# Designing a minibinder for a gammaproteobacterial hemerythrin-like domain-containing protein

Target sequence: MVPPILEPNSNPQPHDIDSEHQVQIGLLNALCDAVECDEDAAAIQDILDQLVSYSELHFMSEQLLMRMYAYPDYDDHVRDHDEMTDRLREIRDRVVNGEQSFALANAHSMKLFLLSHIRSRDHDLGAYLQRMQGAET

Starting binder sequence: MEELYKRYKNDPEARELLKKLRDRAAPYYGKSSKWKRGKRPELAEEAAKEVKKRVLRNAALVEELARGGEDDEELKEIVRELIEILQ

Predicted structure:
């Protein structure tokens, strides 16, 4: 049911969304819920602006770590981040233009893309960083 | 430690990312949090907790860089600002 709470800096589990992405998924879910419930435009825009701002911060944090530890797959990882950023901007544009059903579909697609990114690229990055921090320094 | 700072100093993208990270963290804490006054303050509270964790994770790296770059006033200022955000 609910997984046991682990100590900070524990290895990410397969299938688990680590805490670094739970906020992104939660904000995406909140966006979808707000659109489905026909909440007013200001509430939807608030959630969306938070989602964009938080996502950019999260991506920049990972990218800095990747550069400082010379992560070999940096370029591929950043391409995924850029793709997700583009998708978030598209969701925002759709909401602003009143195209709520397209925004909802884009948000669902973004969520699937993010989950795939977590399971593959973020898992590999986490393992790399753990090896670099444990083997050197 | 000087090895990390040498990598940072010679990497314009890493230096830009650190500055952007500071700028993106500020709306959650700096002056009155923009998001907590919005329509969904409970979501903002959760996001702020994660932002703090991310800033702390990067702050530890930045503190190591600052030790290697004792003469780098720009880096020291960014470190000071990030630590202030966490208070």
């Amino acid at each position: 049911m609910v997984p046991p709470i682990l100590e900070p800096n524990s290895n990410p589990q397969p299938h688990d969304i680590d805490s670094e992405h739970q906020v992104q998924i939660g904000l995406l879910n909140a966006l979808c819920d707000a659109v489905e419930c026909d909440e007013d435009a200001a509430a939807i825009q608030d959630i969306l602006d938070q989602l964009v701002s938080y996502s950019e911060l999260h991506f920049m944090s990972e990218q800095l770590l990747m550069r400082m530890y010379a992560y070999p797959d940096y370029d591929d990882h950043v391409r995924d981040h850029d793709e997700m950023t583009d998708r978030l901007r598209e969701i925002r544009d759709r909401v602003v233009n009143g195209e709520q059903s397209f925004a909802l579909a884009n948000a669902h697609s973004m969520k699937l893309f993010l989950l795939s990114h977590i399971r593959s690229r973020d898992h590999d990055l986490g393992a790399y960083l753990q090896r670099m921090q444990g083997a050197e320094t | 430690m000087e090895e990390l700072y040498k990598r940072y100093k010679n990497d314009p993208e890493a230096r830009e990312l650190l500055k952007k990270l500071r700028d993106r963290a500020a709306p959650y804490y700096g002056k009155s949090s923009k998001w907590k006054r919005g329509k969904r303050p409970e979501l903002a509270e959760e996001a702020a907790k994660e932002v703090k964790k991310r800033v702390l994770r990067n702050a530890a790296l930045v503190e190591e860089l600052a030790r290697g770059g004792e003469d780098d006033e720009e880096l020291k200022e960014i470190v000071r600002e990030l630590i202030e955000i966490l208070q």

All structures and binding changes described here are computational predictions, not measurements.

## Variant 1

Is a binder carrying Y8W and K53L expected to keep, gain or lose binding to the target?

Prediction: It is likely to keep about the same binding. On the binder's first helix, tryptophan packs against target M68 as tyrosine does. On its third helix, K53 only grazes target S19, and leucine makes no lasting contact. The parent sequence, meaning the best design so far, stays unchanged.

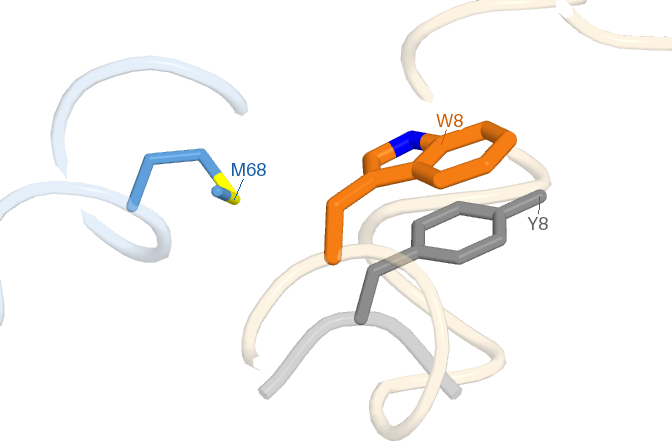
Y8W beside target M68, with the old side chain gray, the new one orange and target residues blue. These views use one predicted model apiece and draw its polar contacts as dashes; the discussion ignores those that don't recur across predictions.

## Variant 2

A44G: keep or toss, judging by predicted binding?

Prediction: Either, as binding is essentially unaffected. The backbone of A44, in binder helix 3, hydrogen-bonds to target Q50, whereas glycine hardly reaches that residue. The bond appears dispensable, but nothing is gained, so alanine stays.

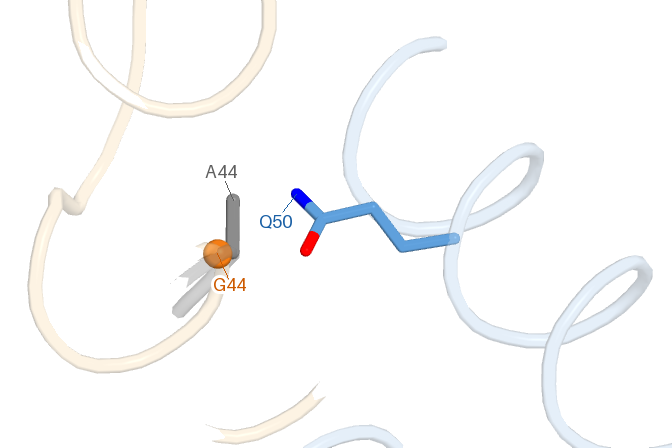
A44G beside target Q50.

## Variant 3

How does predicted affinity change with R54F?

Prediction: It rises. In binder helix 3, arginine packs against target E20, L57 and H58 and hydrogen-bonds to H58. Phenylalanine gives up that bond but keeps the packing and extends it to target Y54 and S61. A flat, nonpolar ring probably suits this partly hydrophobic patch better than a flexible, charged chain. Binder Y28 and E50 also gain hydrogen bonds, to target S53 and S19 respectively. R54F enters the parent sequence.

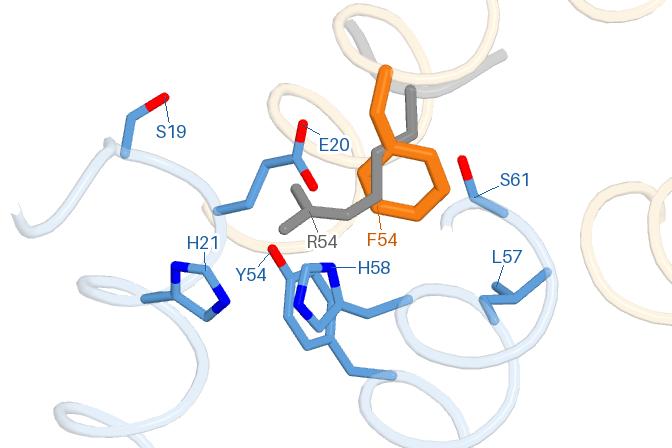
R54F among target residues including E20, Y54, L57, H58 and S61.

## Variant 4

Where does the R24Y variant stand relative to the parent sequence in predicted binding?

Prediction: Far behind. R24, in binder helix 2, forms a salt bridge with target E56 and lies against target L57 and M60. Tyrosine packs against target S53, Y54 and L57 instead. Losing the charge pair and the M60 contact probably costs more than the ring recovers, and the mutation is dropped.

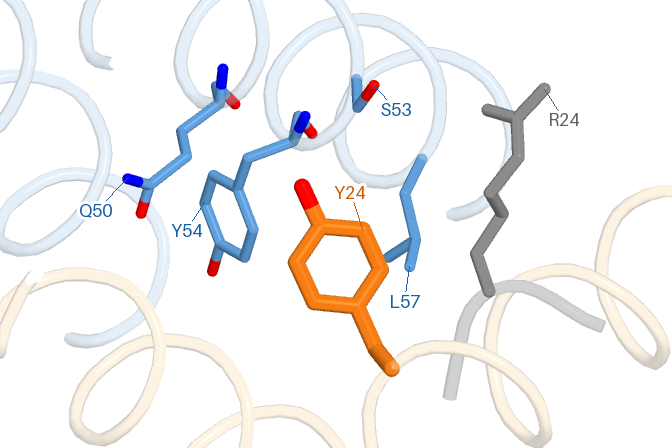
R24Y near target Q50, S53, Y54 and L57, with the old binder laid onto the new pose.

## Variant 5

What is the computed binding verdict on Y8W alone?

Prediction: Indifferent, with no real change. The larger ring reaches beyond target M68 to L64 and R67, but binder R7 loses its packing and hydrogen bond with M68. These changes may offset each other. Y8W is not carried forward.

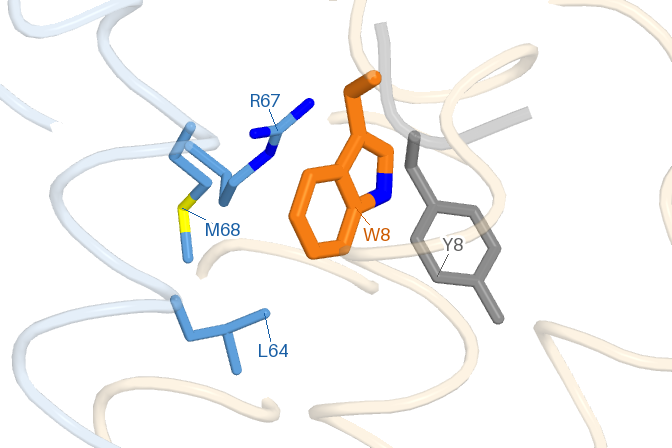
Y8W beside target L64, R67 and M68.

## Variant 6

What effect are R7M and Y8L together expected to have on complex formation?

Prediction: They leave it about the same. Methionine cannot reproduce the hydrogen bond from binder R7 to the backbone of target M68, and it rests on target A70 instead. Leucine preserves the packing of position 8 against M68. This part of helix 1 seems tolerant, and the parent sequence stands.

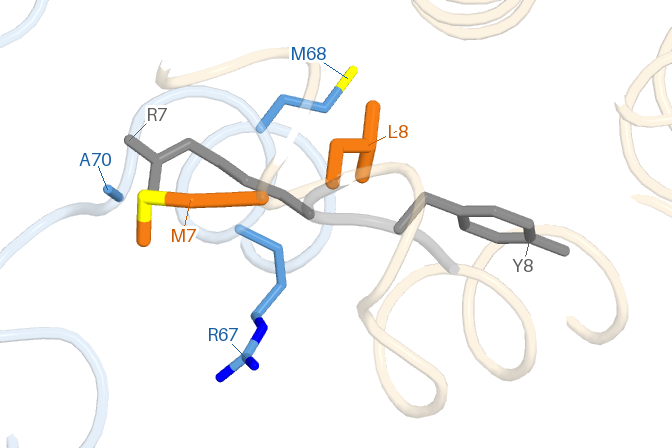
R7M and Y8L near target R67, M68 and A70.

## Variant 7

Is the Y28W variant expected to keep, gain or lose binding?

Prediction: It is likely to keep it. In binder helix 2, tyrosine hydrogen-bonds to target S53 and the backbone of target Y54 while touching L57. Tryptophan retains the S53 bond and trades the other for broader packing across target Q50, S53, Y54 and L57. The exchange looks even, so tyrosine stays.

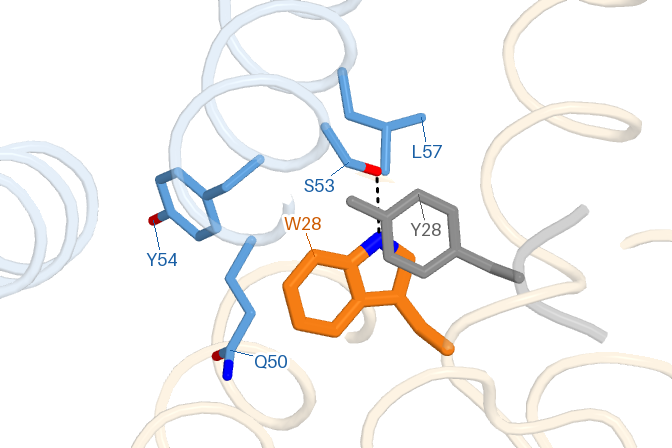
Y28W against target Q50, S53, Y54 and L57.

## Variant 8

N58Y: keep or toss, judging by predicted binding?

Prediction: Toss, because binding worsens. N58, in binder helix 3, hydrogen-bonds to target S61 and touches L65. Tyrosine keeps both interactions, adding a bond to the S61 backbone and packing against target S61 and L64. However, binder Y8, F54 and L61 lose contact with target M68, H58 and Y69 respectively. The bulky ring may make room for itself at its neighbors' expense.

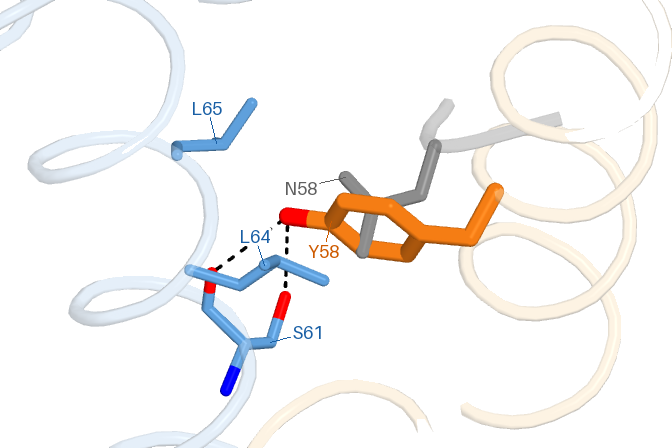
N58Y beside target S61, L64 and L65.

## Variant 9

How does predicted affinity change with R24F?

Prediction: It falls sharply. Like tyrosine, phenylalanine lies against target S53, Y54 and L57, giving up the E56 salt bridge and the M60 contact. The binder also shifts on the target. Rings with and without a hydroxyl fare similarly, which suggests that arginine's charge and reach are what matter. R24 stays.

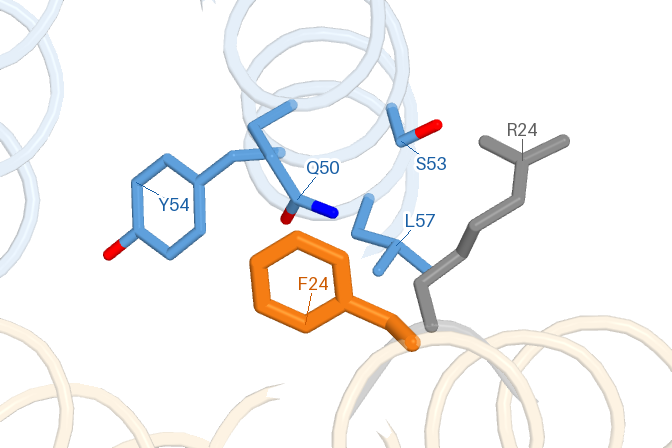
R24F near target Q50, S53, Y54 and L57, with the old binder laid onto the new pose.

## Variant 10

Where does the L17F variant stand relative to the parent sequence in predicted binding?

Prediction: Far behind. L17, in binder helix 2, fits against target M60, Q63 and L64. Phenylalanine exchanges Q63 for target S61, while binder A14 and L18 lose contact with target R67 and L64 respectively. Both side chains are hydrophobic, so the likely problem is a rigid ring too large for this spot. Leucine is retained.

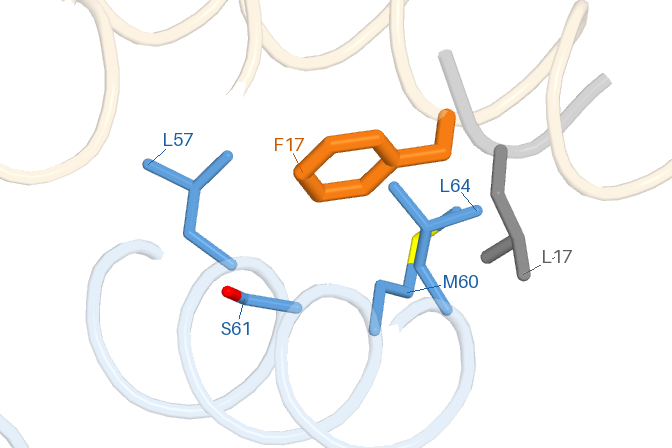
L17F against target L57, M60, S61 and L64.

## Variant 11

What is the computed binding verdict on A25V?

Prediction: Indifferent. In binder helix 2, alanine only brushes target L57. Valine packs against it, but binder Y28 loses its own contact there, so one hydrophobic contact may simply replace another. The parent sequence keeps alanine.

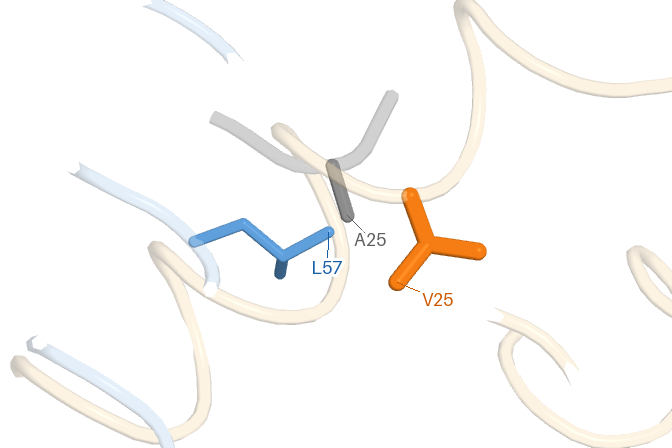
A25V beside target L57.

## Variant 12

What effect is L61V expected to have on complex formation?

Prediction: It has little effect. In binder helix 3, the shorter valine still packs against target M68 and Y69, so leucine's full length seems unnecessary. The mutation is not adopted.

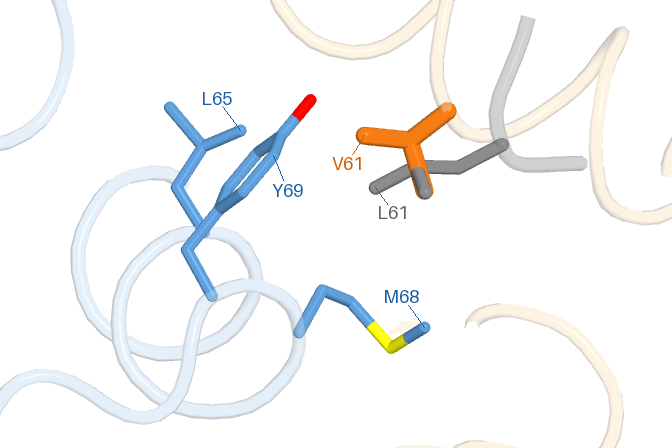
L61V near target L65, M68 and Y69.

## Variant 13

Is a variant with Y8L and L61I expected to keep, gain or lose binding?

Prediction: It is likely to gain binding. The contacts do not explain why: binder L8 only skims target M68, and I61 keeps M68 but loses target Y69. Binder R7 also lets go of M68. Neither mutation is tested alone, so neither can take the credit. Both enter the parent sequence.

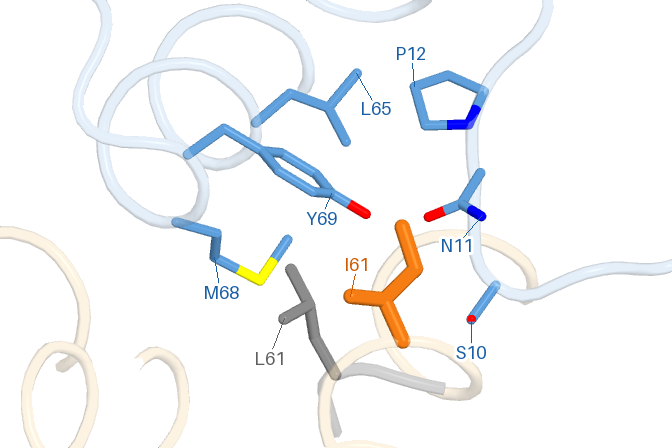
L61I near target residues including P12, L65, M68 and Y69.

## Variant 14

S33P: keep or toss, judging by predicted binding?

Prediction: Either, as binding barely changes. Position 33 lies in a binder loop, where neither residue holds a contact with the target. Proline restricts the backbone, but that brings no evident benefit here, and serine stays.

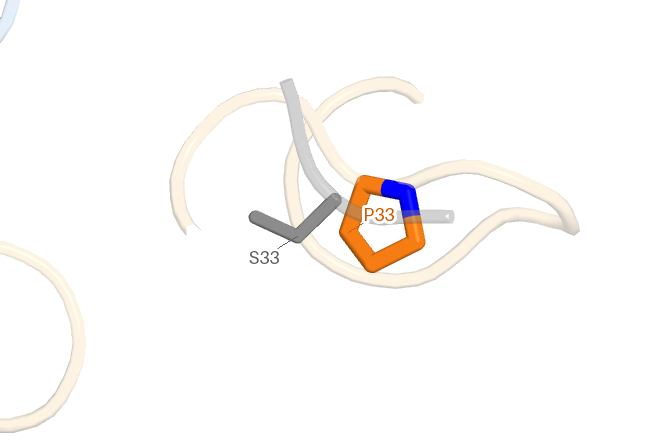
S33P, with no target residue close enough to be drawn.

## Variant 15

How does predicted affinity change with L56E?

Prediction: It falls steeply. Neither residue at this position in binder helix 3 makes a lasting target contact, so direct contacts cannot explain the drop. Yet the binder shifts, and its K39 leaves target A42 and A43. Replacing a hydrophobic side chain with a charge may disturb the binder's own packing. The mutation is discarded.

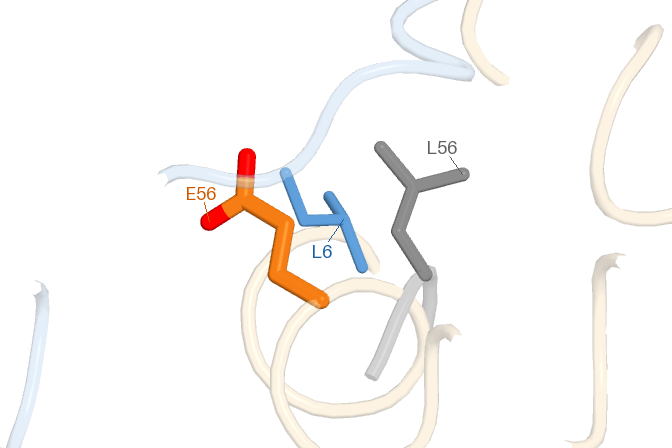
L56E with target L6, the old binder laid onto the new pose.

## Variant 16

Where does the A44S variant stand relative to the parent sequence in predicted binding?

Prediction: About level. Serine keeps the hydrogen bond to target Q50, which comes from the binder's backbone, and its hydroxyl finds no new partner. Together with the glycine result, this suggests little preference among small residues here. Alanine remains.

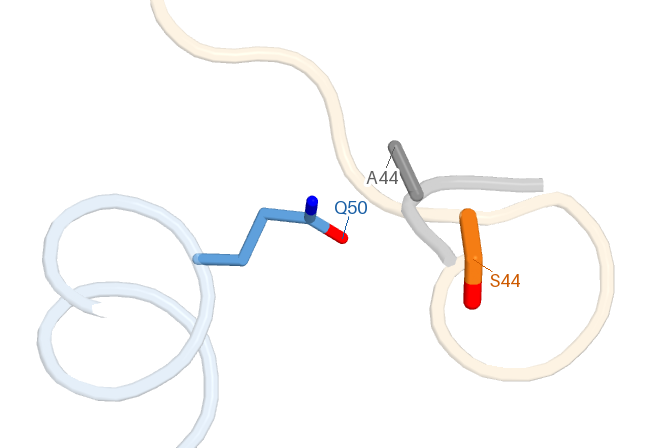
A44S beside target Q50.

## Variant 17

What is the computed binding verdict on E50R with N58H?

Prediction: Strongly unfavorable, with much weaker binding. E50, in binder helix 3, hydrogen-bonds to target S19 and the E20 backbone and packs against S19, E20, V23 and Y54. Arginine keeps only the S19 packing. Histidine at binder position 58 loses the hydrogen bond to target S61 and moves from L64 to P12 and L65. Either mutation could be responsible, and both are dropped.

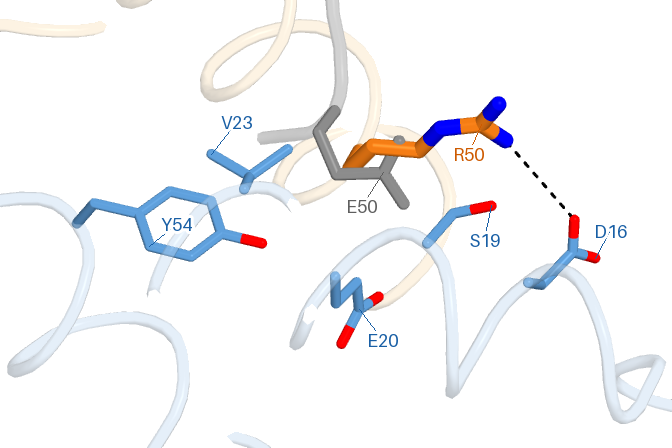
E50R near target D16, S19, E20, V23 and Y54.

## Variant 18

What effect is Y29F expected to have on complex formation?

Prediction: It favors the complex. The mutation removes a hydroxyl from a binder loop, where neither ring has a stable target contact. Elsewhere, binder L43, R57 and N58 gain packing against target I47, L65 and M68 respectively. The benefit is presumably indirect, perhaps a change in how the loop seats the helices. Y29F enters the parent sequence.

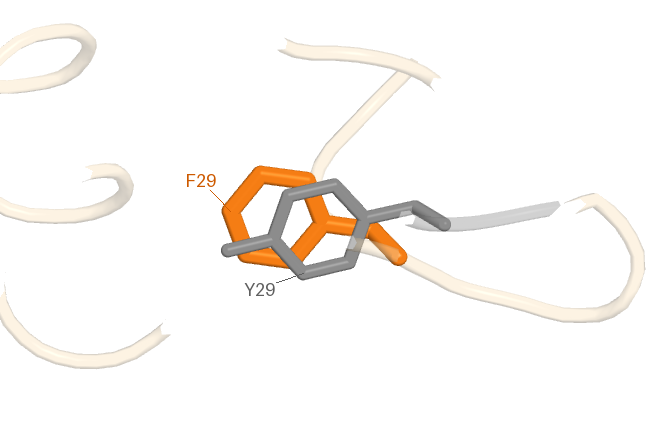
Y29F, with no target residue close enough to be drawn.

## Variant 19

Is the E50K variant expected to keep, gain or lose binding?

Prediction: It is likely to lose a great deal. Binder E50 sits near the negatively charged target E20, so reversing its charge might seem helpful. Lysine, however, forms no salt bridge there. It still packs against target S19, V23 and Y54, but loses the S19 hydrogen bond and the E20 contact. Arginine loses these too, suggesting that glutamate's fit and hydrogen bonding outweigh the repulsion. E50 stays.

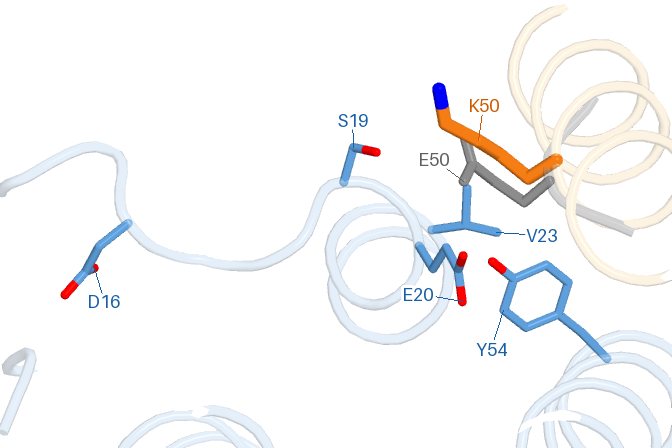
E50K near target D16, S19, E20, V23 and Y54.

## What this target wants from a binder

The best design is variant 18, which carries Y8L, Y29F, R54F and L61I. It has a confidently modelled interface and is predicted to bind far better than the starting binder.

Final binder sequence: MEELYKRLKNDPEARELLKKLRDRAAPYFGKSSKWKRGKRPELAEEAAKEVKKFVLRNAAIVEELARGGEDDEELKEIVRELIEILQ

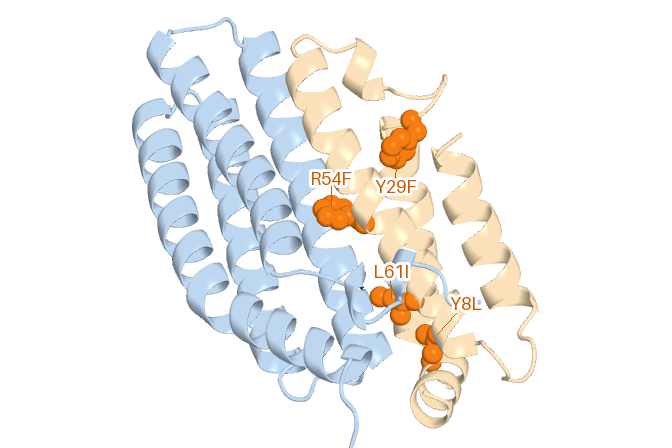
The final complex, with the target pale blue, the binder pale orange and the side chains that differ from the start as orange spheres.

The predictions favor closely fitted hydrophobic packing supported by specific polar contacts. Binder position 54 benefits from phenylalanine against target Y54, L57 and H58, while position 17 prefers leucine against target L64. Arginine suits binder position 24, pairing with target E56. Glutamate at 50 and asparagine at 58 supply hydrogen bonds to target S19 and S61 respectively.

Around target M68, binder positions 8 and 61 accept several hydrophobic side chains, with leucine and isoleucine favored as a pair. Position 28 accepts tyrosine or tryptophan, and 44 accepts small residues. The binder's loop residues W35, K39 and R40 extend the interface along target A42 to S53, though they remain untested. Away from direct contact, the predictions favor phenylalanine at binder position 29 and leucine at 56.

They argue against aromatic rings at binder positions 17, 24 and 58, a positive charge at 50, and glutamate at 56. Extra contacts from a larger side chain are not enough in themselves, especially when its neighbors lose theirs.